# Designing a minibinder against the PpiC domain of SurA

A phenylalanine, set in a loop beside a glutamine, marks this site on the PpiC domain of the chaperone SurA from Ralstonia nicotianae. The binder is a helical protein of 80 residues. All structures and outcomes described here are computed predictions, untested by experiment.

Target sequence: VAQTQVRHILIKTGPTMSADDARRQLAGLRDRIVHGYDFGDAARRYSQDTSASAGGELGWVSPGQLVPEFEQAMGLLKPGEVSQPVQSQFGLHLIQVEG

Starting binder: SARRRRARYYLRMALSYFLDFLEAGNAETAEAELRWFEEQEEETLEEFRDSPELQRIIRRFYRILIRLMREKIEELRRSS

The two are predicted to dock like this:
Amino acid sequence: VAQTQVRHILIKTGPTMSADDARRQLAGLRDRIVHGYDFGDAARRYSQDTSASAGGELGWVSPGQLVPEFEQAMGLLKPGEVSQPVQSQFGLHLIQVEG
Amino acid sequence: SARRRRARYYLRMALSYFLDFLEAGNAETAEAELRWFEEQEEETLEEFRDSPELQRIIRRFYRILIRLMREKIEELRRSS
Repeated sequence: VAQTQVRHILIKTGPTMSADDARRQLAGLRDRIVHGYDFGDAARRYSQDTSASAGGELGWVSPGQLVPEFEQAMGLLKPGEVSQPVQSQFGLHLIQVEG
Repeated sequence: SARRRRARYYLRMALSYFLDFLEAGNAETAEAELRWFEEQEEETLEEFRDSPELQRIIRRFYRILIRLMREKIEELRRSS
């Protein structure tokens, strides 16, 4: 019970990508996912984290291993649930707990 | 340790931003990327304020990349 299986989609913020724009983009993507668009396909196409090629899979993660904001949001999710956009220092994340 | 794994993730993200910087096509864009990068360093160091050892490693990593970024900006200025 010390580990959670999780995947995510990251849109990085930076000089050419504002937090507002990234949040809007992910909110739209979340709407598509909850209406049938495969999370893994979305991650492969849109995520800017290295996990994108694996459908966003981060595998089984332990407490303290990831960004604090990510871990807080992850802890509130039920299995299968996709989070609202969650902001970290690096940008906006969609998070899904698988087990 | 979990703290060390978190630090590695933050450094991988720093590298990811450095790679974005390398795509800048002009000095103005590159300078904006460097300013963002320096802000990221400050935020990262604050995250690890309880570990001077990890902060030292993080600062060294950022210092190396910032030096390379400044050299690239000078190249772009000469090319414009």

Initially, Y9, Y10, M13 and Y17 of the binder's first helix gather around target F90, while its second helix passes target P15, Q89 and P68. All changes are in the binder, and target residues are identified as such.

## The second helix at the target's T13–P15 loop

The first design changes E to W at position 33 and W to F at position 36, and scores above the start. Position 33 still rests on target P15, and position 36 on target T13, G14 and P15. The new rings may fit this loop more snugly, although neither is tested alone. Both are carried forward.

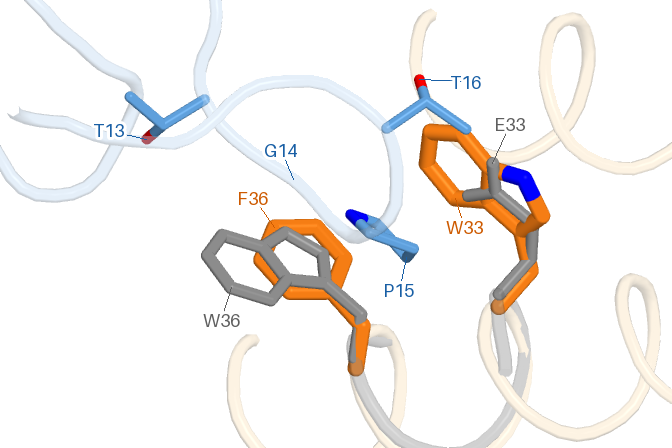
E to W at position 33 and W to F at position 36 near target T13–T16, with old side chains gray, new ones orange and target residues blue. Dashes in these pictures mark polar contacts in a single prediction; the discussion ignores those that don't recur across predictions.

## The first helix, from target K12 to E71

With Y to L at position 17, predicted binding is far weaker than for the best design so far. Tyrosine lies against target K12 and F90 and hydrogen bonds to the backbone of target T13 and F90. Leucine, shorter and without a hydroxyl, only grazes target T13. Binder Y9 also loses its hydrogen bond to target D49, so the cost may extend beyond position 17.

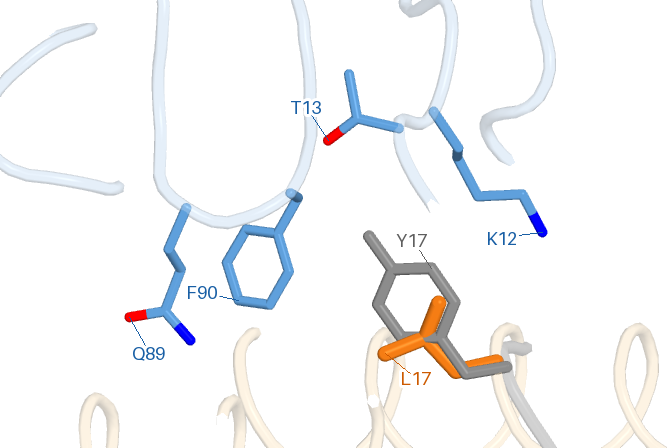
Y to L at position 17, with target K12, T13, Q89 and F90.

Combining R to N at position 5, M to D at position 13 and A to M at position 32 ranks far worse. The binder cannot be placed reliably, leaving its new contacts unknown. M13 sits against target L10, K12 and F90, and burying a carboxylate there is one plausible penalty.

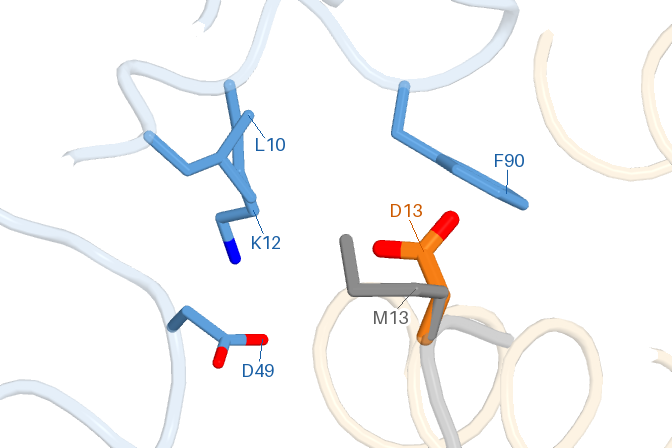
M to D at position 13, overlaid on the earlier design's pose, with target L10, K12 and F90.

Computed binding drops sharply with Y to L at position 10 and E to D at position 43. Tyrosine spans target V67, Q89 and F90, whereas leucine reaches only the last of these. The shorter D43 loses target Q89, and binder R6 gives up its hydrogen bonds to the target backbone.

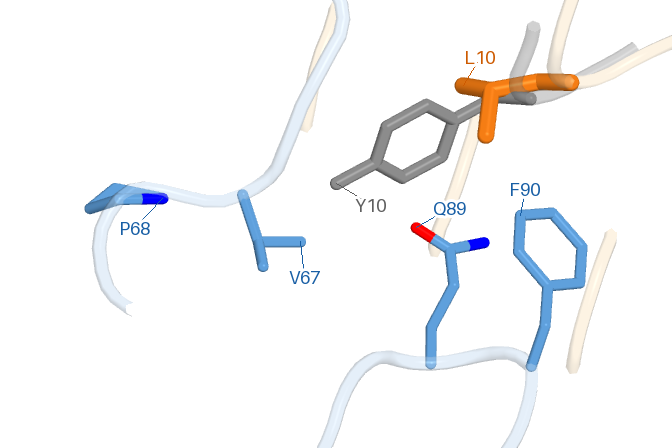
Y to L at position 10, with target V67, Q89 and F90.

A design with R to M at position 3, R to F at position 6 and E to N at position 43 scores far below the best design so far. R6 hydrogen bonds to the backbone of target G64 and L66 and forms a salt bridge with target E71. Phenylalanine can do neither and finds no lasting contact. M3 loses a marginal contact, and N43 only brushes target Q89. New hydrogen bonds from binder R5 and R8 apparently do not compensate.

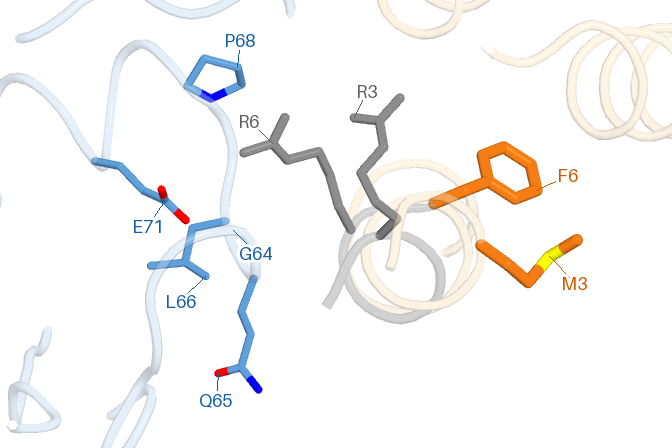
R to F at position 6 and R to M at position 3, with target G64–L66 and E71.

Changing R to S at position 5 and S to Q at position 16 is predicted to destabilize the complex greatly. S5 scarcely reaches target Q65, on which the arginine rests, and Q16 loses serine's hydrogen bond to target K12. Binder M13 also leaves target L10, suggesting a shifted helix.

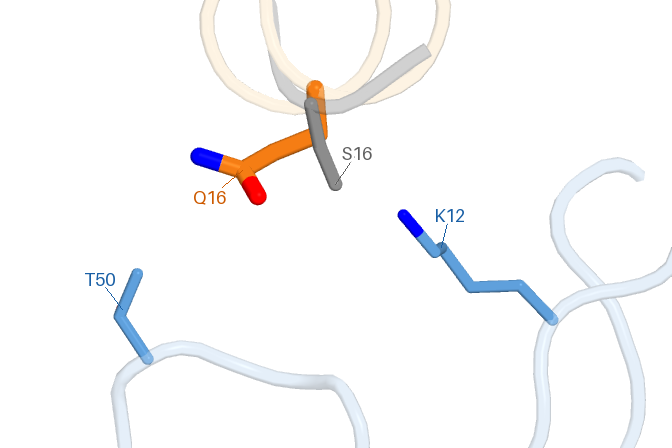
S to Q at position 16, with target K12 and T50.

R to S at position 5 paired with M to N at position 13 also ranks far worse. Here S5 retains target Q65, but N13 keeps only target F90 from methionine's partners. A short polar amide probably fills the space beside target L10 poorly, though its effect is not isolated.

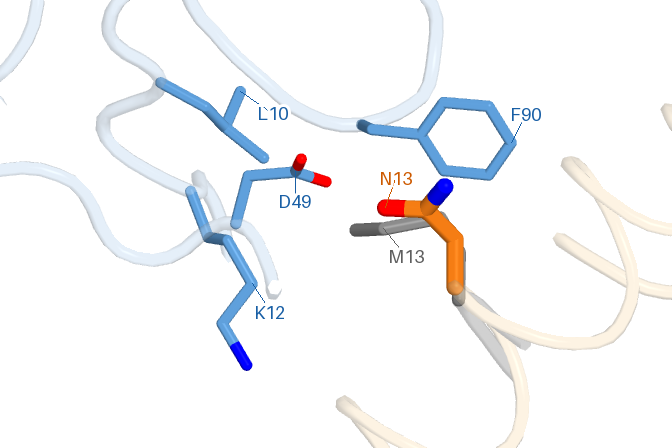
M to N at position 13, with target L10, K12 and F90.

Predicted binding is much weaker with R to Q at position 6, M to Q at position 13 and W to E at position 33. Q6 still bonds to the backbone of target L66, but has no charge to pair with target E71. Q13 trades packing against target L10 and K12 for a hydrogen bond to target D49, while E33 stays on target P15.

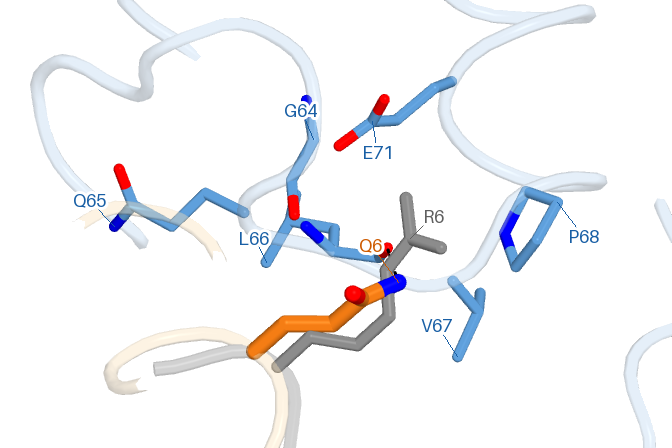
R to Q at position 6, with target G64–P68 and E71.

R to K at position 6 together with Y to L at position 17 ranks worse. Lysine keeps the charge yet touches only target Q65, suggesting that arginine's branched hydrogen bond donors matter. L17 retains only target K12. The contacts do not explain why this pair costs less than L17 alone.

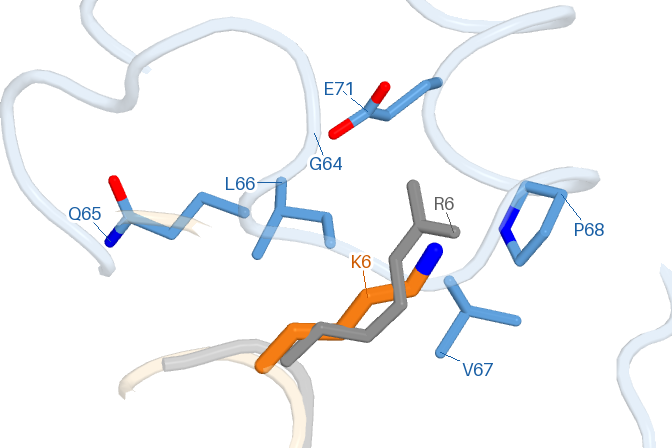
R to K at position 6, with target G64–P68 and E71.

Computed binding goes down with R to I at position 6, Y to Q at position 9 and A to V at position 32. I6 meets target G64 without any of arginine's polar bonds. Q9 bonds to the backbone of target Q65 but gives up target D49, V67 and F90. Closer packing of V32 on target P15 seems insufficient to offset this.

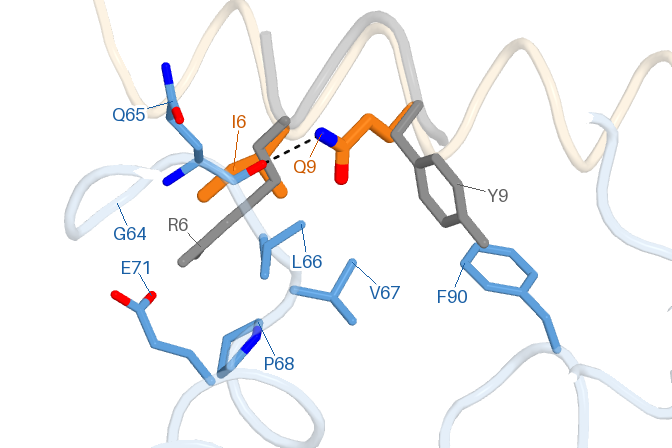
R to I at position 6 and Y to Q at position 9, with target G64–P68, E71 and F90.

## The aromatic contacts and their polar neighbours

On its own, Y to M at position 17 scores far below the best design so far. Methionine preserves the packing against target K12 and F90 but not the hydroxyl's backbone bonds. Binder Q40 also moves from target Q89 to target F90, losing hydrogen bonds, which may contribute to the decline.

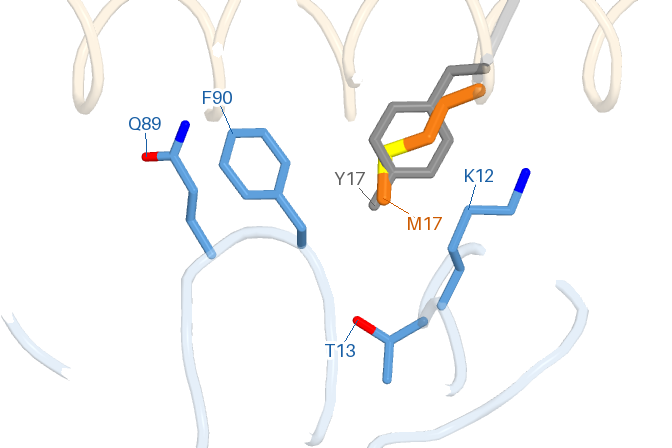
Y to M at position 17, with target K12, T13, Q89 and F90.

Together, R to Q at position 6, S to T at position 16 and F to Q at position 36 are predicted to destabilize the complex substantially. Q6 again lacks the salt bridge, while T16 preserves hydrogen bonding to target K12. Q36 replaces the ring's broad packing with a hydrogen bond to the backbone of target T13.

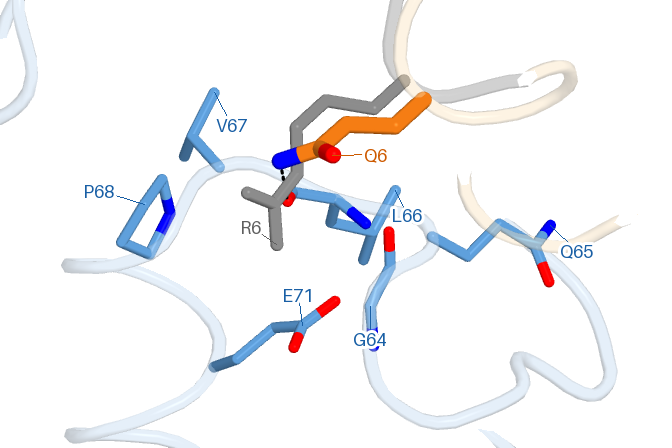
R to Q at position 6, beside target G64–P68 and E71.

Made alone, Y to L at position 10 ranks far worse. Leucine again keeps target F90 but loses target V67 and Q89, and contacts from binder A2, R5 and R6 are disturbed. The broad ring may help seat the start of the helix.

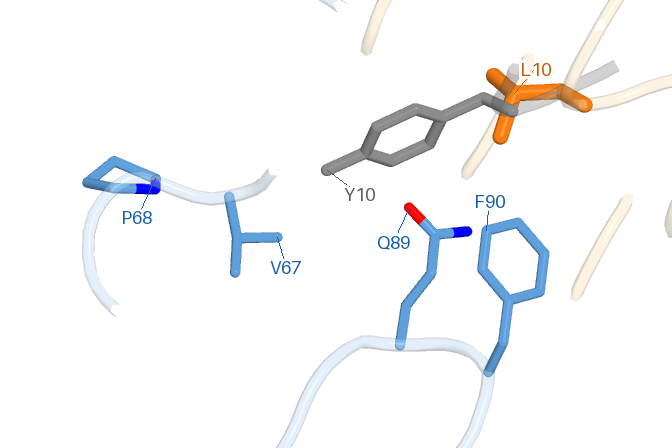
Y to L at position 10, beside target V67, P68, Q89 and F90.

With R to L at position 5, R to F at position 12 and F to I at position 36, computed binding falls steeply. No dependable arrangement of the complex emerges, so the cause is uncertain. The replaced side chains supply packing on target Q65 and T13–P15, as well as R12's salt bridge to target D49 and hydrogen bond to target T50.

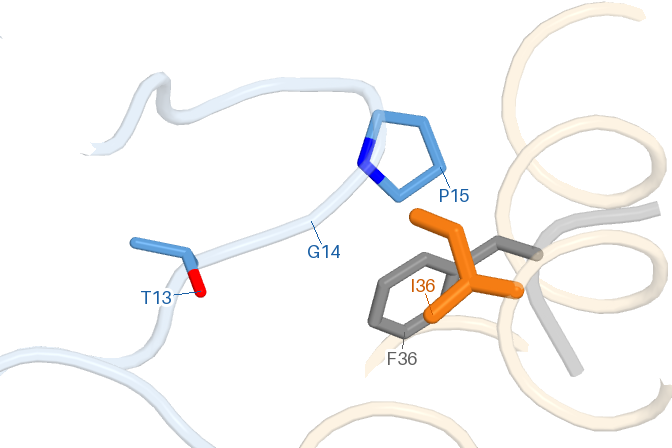
F to I at position 36, overlaid on the earlier design's pose, with target T13–P15.

Y to F at position 10 scores below the best design so far. Both rings touch target V67, Q89 and F90, so the contacts leave the hydroxyl's advantage unexplained. The penalty is smaller than for leucine, consistent with a role for the ring itself.

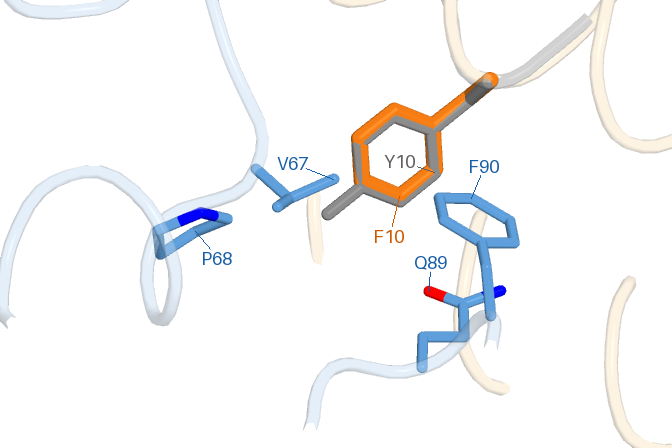
Y to F at position 10, with target V67, Q89 and F90.

Predicted binding is essentially unchanged by R to K at position 5, R to I at position 12 and Y to I at position 17, and this design is not carried forward. K5 keeps target Q65, which binder A2 now also touches. I12 loses arginine's polar bonds, and I17 makes no persistent contact. Tyrosine is therefore dispensable at position 17 in this combination, for reasons the contacts do not reveal.

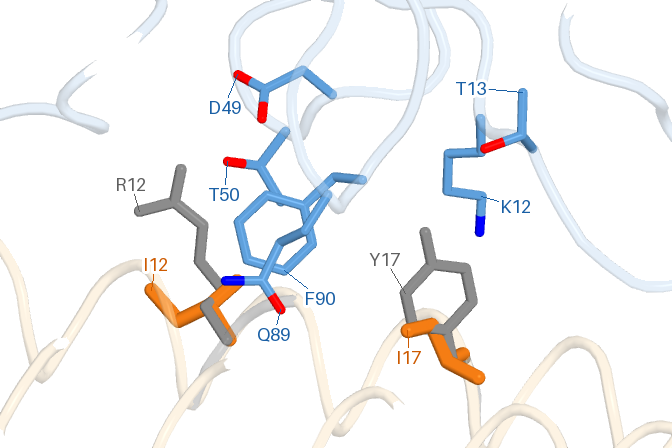
Y to I at position 17 and R to I at position 12, with target K12, T13, D49, T50 and F90.

## Around target Q89 and G64–P68

E to L at position 43 is predicted to stabilize the complex and is retained. Both side chains lie against target Q89. Leucine may suit this neutral partner because it packs without bringing a charge that must shed water.

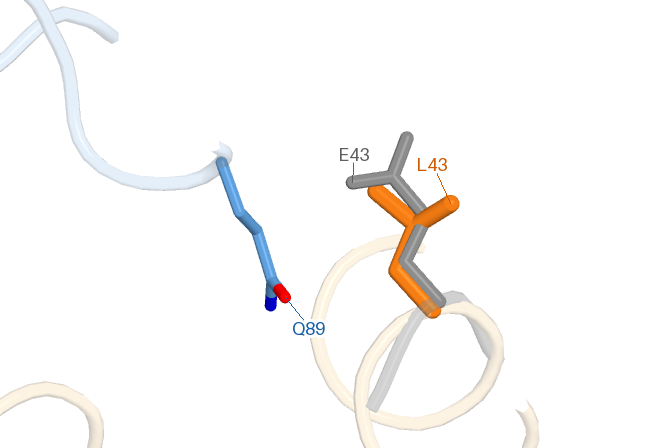
E to L at position 43, with target Q89.

Adding A to P at position 2, R to K at position 5 and E to V at position 47 ranks better than the L43 design, and all three are kept. P2 stays on target G64 and Q65, and K5 touches target Q65 without arginine's hydrogen bond. V47 offers target P68 a nonpolar partner in place of an acid, plausibly a better match. Binder Q40 also rearranges its bonding to target Q89. No single change can be credited.

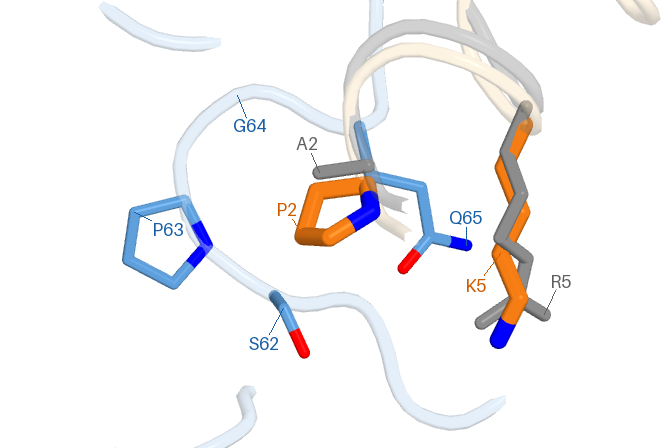
A to P at position 2 and R to K at position 5, with target S62–Q65.

## The interface as a whole

This last design is the best overall. It ranks far better than the start, has a confidently predicted interface, and carries the new residues P2, K5, W33, F36, L43 and V47.

Final binder: SPRRKRARYYLRMALSYFLDFLEAGNAETAEAWLRFFEEQEELTLEVFRDSPELQRIIRRFYRILIRLMREKIEELRRSS

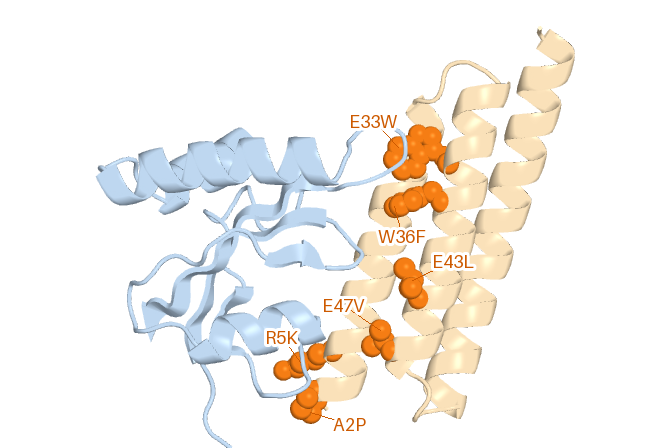
The final complex, with the target pale blue, the binder pale orange and side chains that differ from the start as orange spheres.

The predictions favor a binder that surrounds target F90 with tyrosines at positions 9 and 10 and a long nonpolar methionine at 13, while arginine at 6 engages the target's G64–L66 backbone and E71. Tyrosine at 17 is preferred to leucine or methionine, although isoleucine is tolerated in one combination. The best design also keeps polar partners for target K12 (binder S16 and D20) and target Q89 (binder Q40 and T44), of which only S16 is varied.

Along the second helix, the predictions favor aromatic rings at 33 and 36 and aliphatic side chains at 43 and 47. They disfavor losing the ring or hydroxyl at 10. On the evidence of combined changes only, they also disfavor replacing R6, making position 13 polar, or shortening position 5 to serine.